Nanobody mutations against an alpha/beta fold hydrolase

The target is an alpha/beta fold hydrolase from Actinomycetes.

Target sequence: DQHPMLAGMPAVGRFLDALGLPSVDIIGNSMGGMIGAQFAIAQPDRVRRLVTVGGIGRNILSPAPGEGIKLLQDFTEEPSRERLEAWLQSMVFDPATVTDQMREDRWEQATEPDTLASARLMYSRAAMEFGLAMQDKSEKRPLWADLHRIKAKTLITWGRDDRVSPVDMALLPMRTIPDVEVHVFPNCGHWVMIEQREAWERVVHEFLTRD

Starting nanobody, numbered sequentially along the chain: EVQLVESGGGLVQPGGSLRLSCAASGRTSSINEMAWFRQAPGQEREFVAGIRVSTGRTLYADSVRGRFTNSRDNSKNTLYLQMNSLRAEDTAVYYCAATVYVSLGGGFIYIVVYYWGQGTLVTVSS

The two are predicted to dock like this:
Amino acid sequence: DQHPMLAGMPAVGRFLDALGLPSVDIIGNSMGGMIGAQFAIAQPDRVRRLVTVGGIGRNILSPAPGEGIKLLQDFTEEPSRERLEAWLQSMVFDPATVTDQMREDRWEQATEPDTLASARLMYSRAAMEFGLAMQDKSEKRPLWADLHRIKAKTLITWGRDDRVSPVDMALLPMRTIPDVEVHVFPNCGHWVMIEQREAWERVVHEFLTRD
Amino acid sequence: EVQLVESGGGLVQPGGSLRLSCAASGRTSSINEMAWFRQAPGQEREFVAGIRVSTGRTLYADSVRGRFTNSRDNSKNTLYLQMNSLRAEDTAVYYCAATVYVSLGGGFIYIVVYYWGQGTLVTVSS
Repeated sequence: DQHPMLAGMPAVGRFLDALGLPSVDIIGNSMGGMIGAQFAIAQPDRVRRLVTVGGIGRNILSPAPGEGIKLLQDFTEEPSRERLEAWLQSMVFDPATVTDQMREDRWEQATEPDTLASARLMYSRAAMEFGLAMQDKSEKRPLWADLHRIKAKTLITWGRDDRVSPVDMALLPMRTIPDVEVHVFPNCGHWVMIEQREAWERVVHEFLTRD
Repeated sequence: EVQLVESGGGLVQPGGSLRLSCAASGRTSSINEMAWFRQAPGQEREFVAGIRVSTGRTLYADSVRGRFTNSRDNSKNTLYLQMNSLRAEDTAVYYCAATVYVSLGGGFIYIVVYYWGQGTLVTVSS
């Protein structure tokens, strides 16, 4: 089966064709940033500006996988309230951002058998080892190898204290995307659009409307 | 899908006031942001004022802060720009814009779609 990220890129193209939109701006969050970047590589004339929120690039200085991914793996392999809490706290800078309602919503969603099975297919240590082995034998290039092909003006946004996708991941796209800016928010984890919503919106709005 | 019609432009003396209106029609419930832009002859189109529909929060270009007020009547899907203390450099065609964010992939990706009105001319002459 195709990796979920690869299945998403053709859907973007079909959506644009259905609406008769020759070129658009794209905002991609986490995995959506990878999909947006892949589309911008494959169809560069269809993307005017690309905004990403974490997620693209690869670890240069920090260990892979990041702390938050390890905690998600721990949770999916053996769910518990303690492991859920550890994972949720890894997503944010300020512990108070995680509410009791969020804990209950995530517990019920994440422990549903179909959802848990899907998470294990994507995030377990065995699944990640399998994915790495398949990538080594694949003819397809990894996303980070083709970032130089992106023509869209690009804004990469990131939380400085992101423990899921550490901020050093931004160094590779910063160096390889031809027309790129990077904005890093202090005191901010992985959930940039929640933790720094107003500041993020201002930065993105200025970027999408400047000229 | 979304149509925008501006009105209220005209000739005014320096120091005067005008109120612009932008009526939105079509799939107006999908509009996330509305804004005013302007373009003087020989100049690039520039941002003037914006409003986020869900919260009513506004943002202004530095050149108009304190003089222009952006507001929206949600029941009529109409955006207003109250322009006070007008100056010659405010002379431009004023455009209304609406921004629609279309979510794909369960909220991981957004396509940003822009709609524009035809514009209304504001002339400030001494």

All structures and binding effects here are computed and await testing by experiment.

1. V102F changes a binder CDR3 valine that rests against target Phe15. Its predicted effect on binding is an improvement. Phe102 keeps Phe15 and adds target Leu19, so the larger ring probably covers more of this hydrophobic helix face. This mutant becomes the reference.

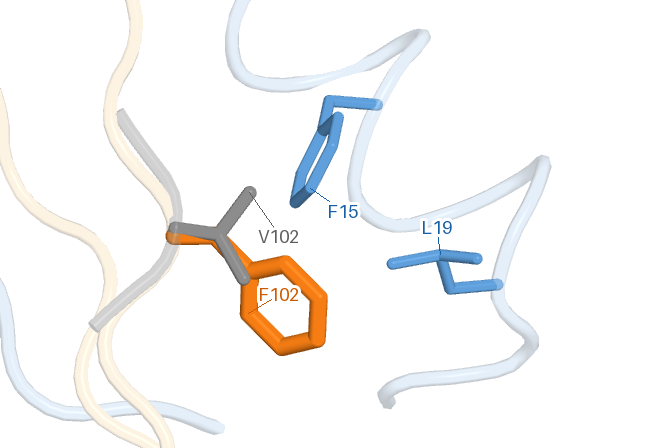
V102F, with the old side chain gray, the new one orange, and target Phe15 and Leu19 blue. In every panel, a dashed line is a polar contact in that particular model; only those that persist from model to model count as bonds in the text.

2. V113P replaces a valine touching target Leu21. Computationally, this mutant binds far less favorably than the reference. No reliable binding pose emerges. Proline may distort the backbone beside binder Val112, which hydrogen-bonds to the target strand at Asp25.

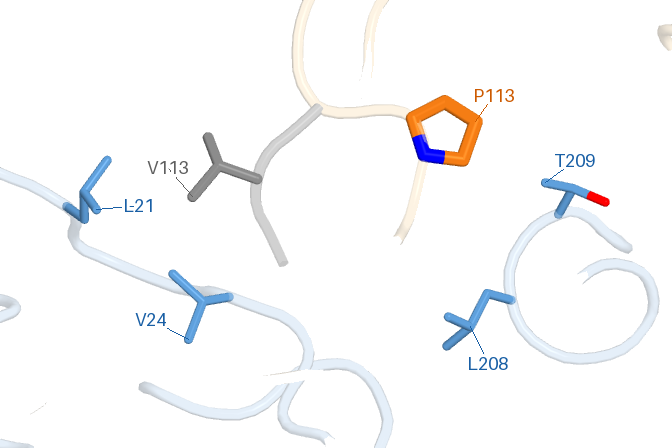
V113P overlaid on the earlier pose, with target Leu21, Val24, Leu208 and Thr209.

3. R57N/I111H changes a CDR2 arginine that grazes target Glu198 and an isoleucine nestled against target Phe15, Val24 and Ile26. With both in place, predicted engagement is far worse than the reference's. The binder cannot be placed with confidence. Polar histidine in a hydrophobic site is a plausible cause, though the mutations are not separated.

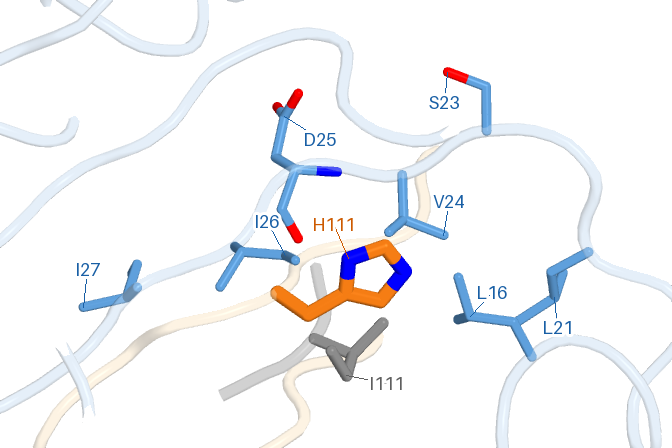
I111H overlaid on the earlier pose, near target Leu16, Val24 and Ile26.

4. Y114F alters a tyrosine that touches and hydrogen-bonds to target Asp25. Between reference and mutant, the better predicted binder is the mutant, which is carried forward. Phe114 lies against target Leu208 and Thr209 instead, and binder Ile111 gains target Leu16. Without its hydroxyl, the ring apparently finds nonpolar packing worth more than the hydrogen bond.

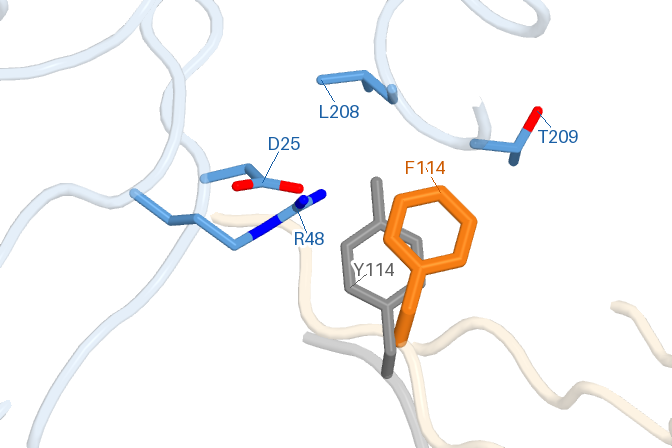
Y114F with target Asp25, Arg48, Leu208 and Thr209.

5. F102K/V112G replaces the ring on target Phe15 and Leu19, and a valine that touches target Asp25 and Ile27 while bonding to the Asp25 backbone. The expectation is much weaker binding. The model settles on no dependable pose. Lysine brings charge to a greasy patch, while glycine removes packing and loosens the strand; either could be responsible.

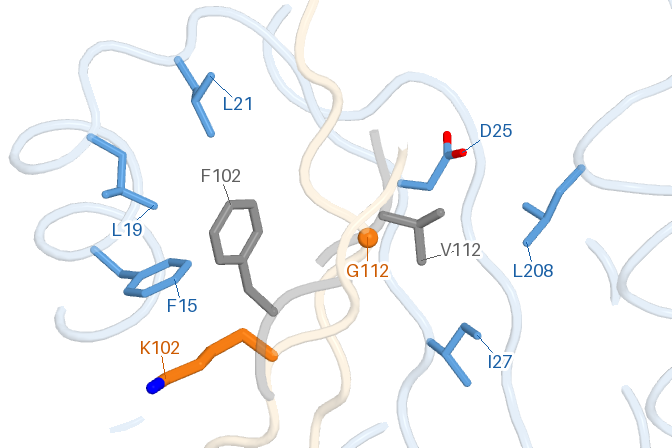
F102K/V112G with target Phe15, Leu19, Asp25 and Ile27.

6. V113P recurs on the current reference, where the valine touches target Leu21 and Val24. Modelled binding trails the reference by a wide margin. The pose is again uncertain, consistent with proline disturbing the end of the paired strand.

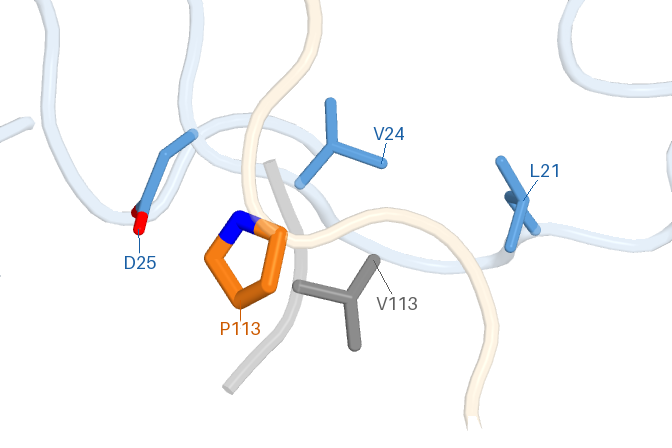
V113P overlaid on the earlier pose, with target Leu21, Val24 and Asp25.

7. L104F/Y110S changes a leucine on target Val12 and Phe15, and a tyrosine that meets target Ile27 through both packing and a backbone hydrogen bond. The prediction is impaired binding. Ser110 keeps only the backbone bond. Phe104 adds target Ala11, binder Tyr101 hydrogen-bonds to target His205, and binder Val112 reaches target Leu208. Losing the tyrosine ring may outweigh these gains, although Phe104 could also contribute.

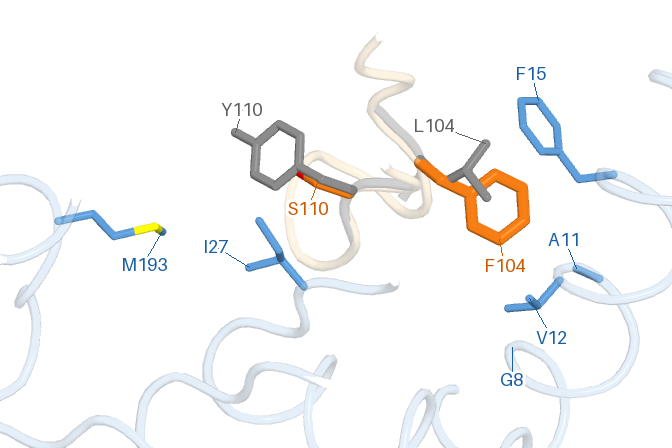
L104F/Y110S with target Ala11, Val12, Phe15 and Ile27.

8. Y110H/I111P alters the tyrosine paired with target Ile27 and the isoleucine contacting target Phe15, Leu16, Val24 and Ile26. Computed binding compares very unfavorably with the reference. No trustworthy complex results. Proline lacks an amide hydrogen and fits strands poorly, so it may break the pairing; histidine's share is unknown.

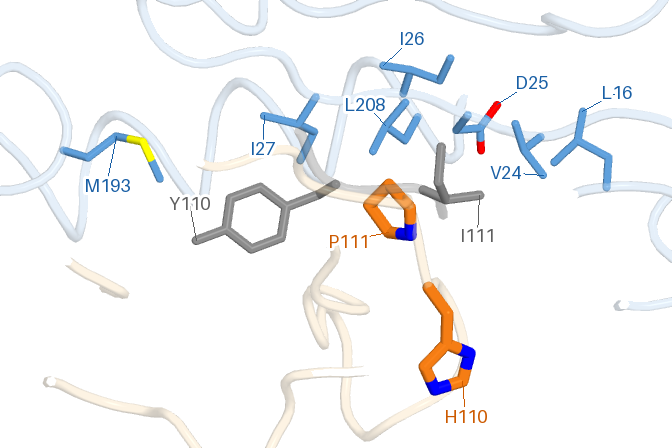
Y110H/I111P with target Leu16, Val24, Ile26 and Ile27.

9. T99I changes a CDR3 threonine with no persistent target contact. With it in place, the target is predicted to be engaged about as well as by the reference. Ile99 also stays clear of the target, which may explain the tie, and the reference stands.

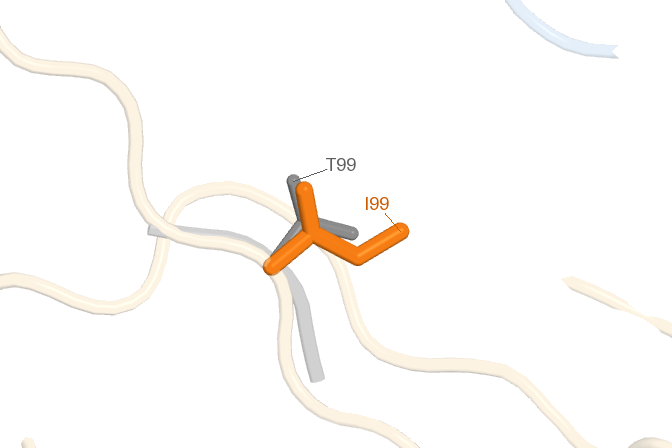
T99I, with no target residue near enough to show.

10. Y101I/G105F changes two residues that have no stable target contact in the reference. Of the two designs, the mutant is predicted to bind better and becomes the reference. Ile101 remains unengaged, but Phe105 lies on target Gly8, Ala11 and Val12, and binder Ile109 gains target Ile26. Those small helix residues plausibly leave room for a bulky hydrophobe, though neither mutation is tested alone.

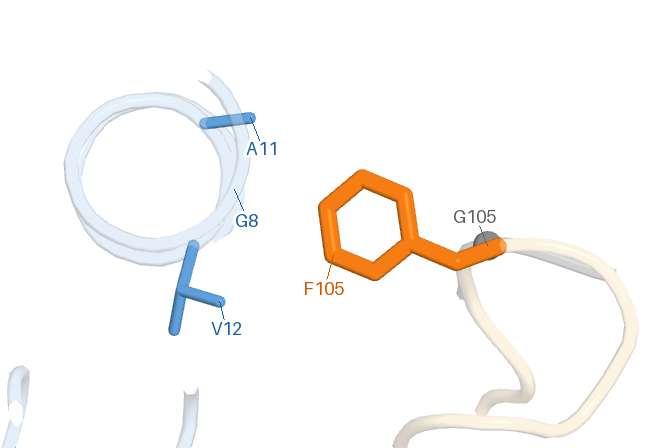
G105F with target Gly8, Ala11 and Val12.

11. F105G/Y110I/I111L replaces that new ring, the tyrosine now on target Ile27 and Met193, and the isoleucine among target Phe15, Leu16, Val24 and Ile26. The combination is expected to weaken binding. Gly105 loses the helix, Ile110 keeps Ile27 but loses Met193, and Leu111 loses Leu16 and Val24. Binder Phe108 and Ile109 release target Met31 and Ile26, respectively. Thinner packing probably explains the decline, despite binder Leu104 regaining target Val12.

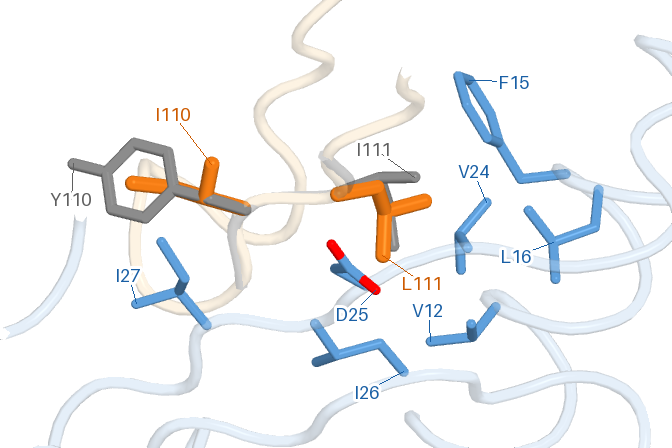
Y110I/I111L with target Phe15, Leu16, Val24, Ile26 and Ile27.

12. R27K/F102A/F108Q changes a CDR1 arginine brushing target Leu19, the ring on target Phe15 and Leu19, and another on target Met31 and Gly32. Predicted binding falls behind the reference. Lys27 has no lasting contact, Ala102 keeps only Phe15, and Gln108 retains just the backbone bond to target Asn29. Binder Leu104 gains target Val12, while binder Ile109 loses target Ile26. Removing two aromatic rings is the likely cost.

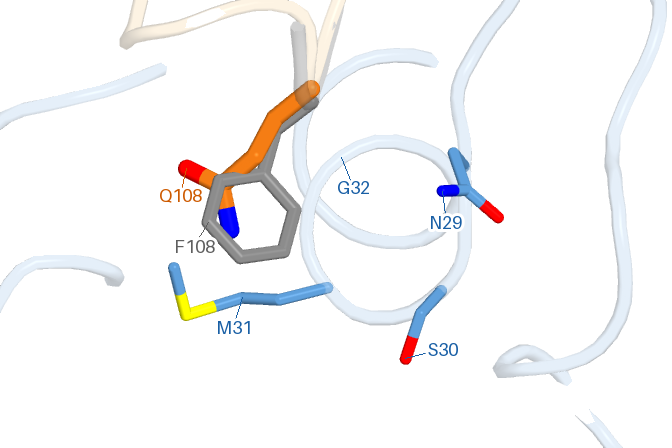
F108Q with target Asn29, Ser30, Met31 and Gly32.

13. T99I returns on the newer reference, where the threonine still makes no regular target contact. The computed effect is improved binding, and the mutation is kept. Ile99 gains no target partner, and binder Arg45 loses its salt bridge to target Asp211. The contacts explain neither the gain nor the difference from mutant 9.

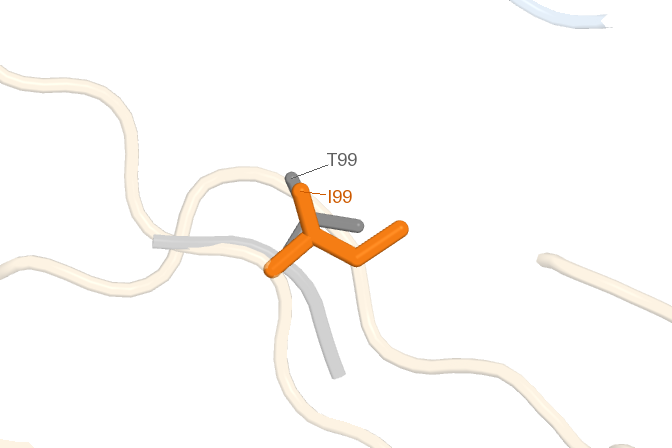
T99I, with no target residue within drawing range.

14. S103P/F105L/V113A changes a serine without steady contacts, the ring on target Gly8, Ala11 and Val12, and the valine on target Leu21. Computationally, this mutant binds more favorably than the reference and replaces it. Pro103 stays off the target, Leu105 spans target Gly8 and Ile35, and Ala113 keeps Leu21. Binder Leu104 and Ile109 both gain target Val12. The loop may fit the helices more snugly, but no single mutation can be credited.

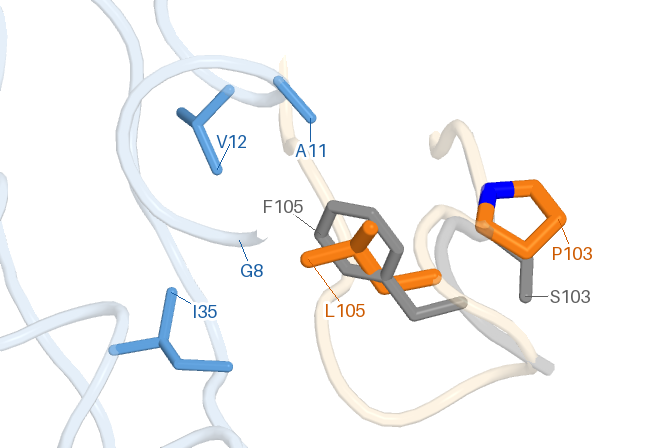
S103P/F105L with target Gly8, Ala11, Val12 and Ile35.

15. Y110V/I111L replaces the tyrosine on target Ile27 and Met193 and the isoleucine on target Phe15, Leu16, Val24 and Ile26. With this pair, modelled engagement is far poorer than the reference's. Leu111 keeps the same partners, but Val110 holds only its backbone bond. Binder Phe108 and Ile109 lose target Gly32 and Val12, respectively. Lost packing probably contributes, without fully explaining so large a drop.

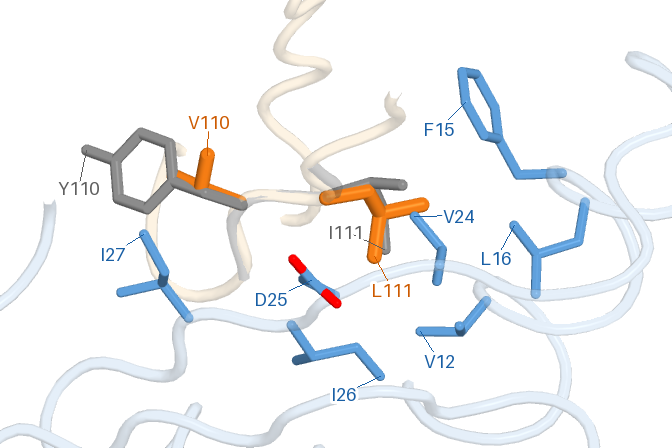
Y110V/I111L with target Phe15, Leu16, Val24, Ile26 and Ile27.

16. I109P/Y115R changes an isoleucine surrounded by target Val12, Ile26, Gly32 and Ile35, and a tyrosine skimming target Leu21. Of reference and mutant, the reference is by far the better predicted binder. The mutant has no well-defined pose. Proline within the paired strand is the likelier cause, although arginine may add to it.

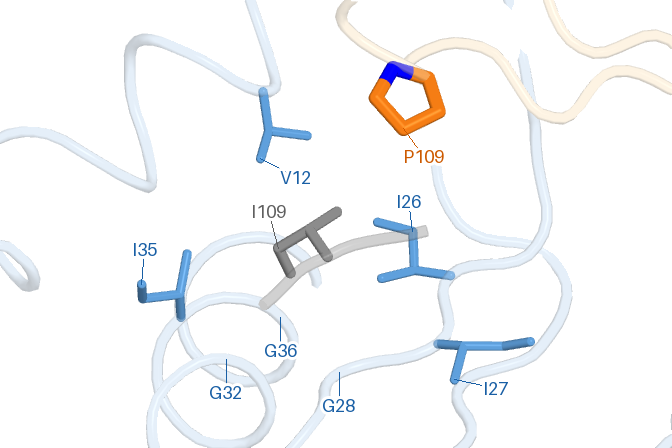
I109P overlaid on the earlier pose, with target Val12, Ile26, Gly32 and Ile35.

The best design is mutant 14, which carries T99I/Y101I/V102F/S103P/G105L/V113A/Y114F and is predicted to bind far better than the start, with a confidently modelled interface.

Final sequence: EVQLVESGGGLVQPGGSLRLSCAASGRTSSINEMAWFRQAPGQEREFVAGIRVSTGRTLYADSVRGRFTNSRDNSKNTLYLQMNSLRAEDTAVYYCAAIVIFPLLGGFIYIVAFYWGQGTLVTVSS

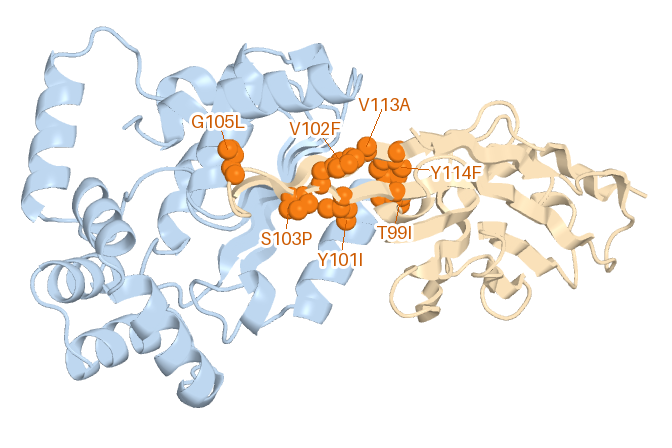
The final complex, with the target pale blue, the binder pale orange and side chains that differ from the start as orange spheres.

The predictions favor a hydrophobic CDR3 that pairs as a strand with the target. Binder Phe108, Tyr110 and Val112 form backbone hydrogen bonds to target Asn29, Ile27 and Asp25, while binder Ile109 and Ile111 pack between that strand and nearby helices. The preferred designs have aromatic rings at binder positions 102, 108 and 110, a sizeable hydrophobe at 105, and phenylalanine over tyrosine at 114. Outside CDR3, binder Arg52 and Glu33 make polar contacts with target Glu201 and His205, though neither is varied.

The predictions disfavor proline at binder position 113. On the evidence of combined mutations, they also disfavor proline at 109 or 111, glycine at 112, histidine or leucine at 111, and smaller or more polar replacements for the rings at 102, 108 and 110.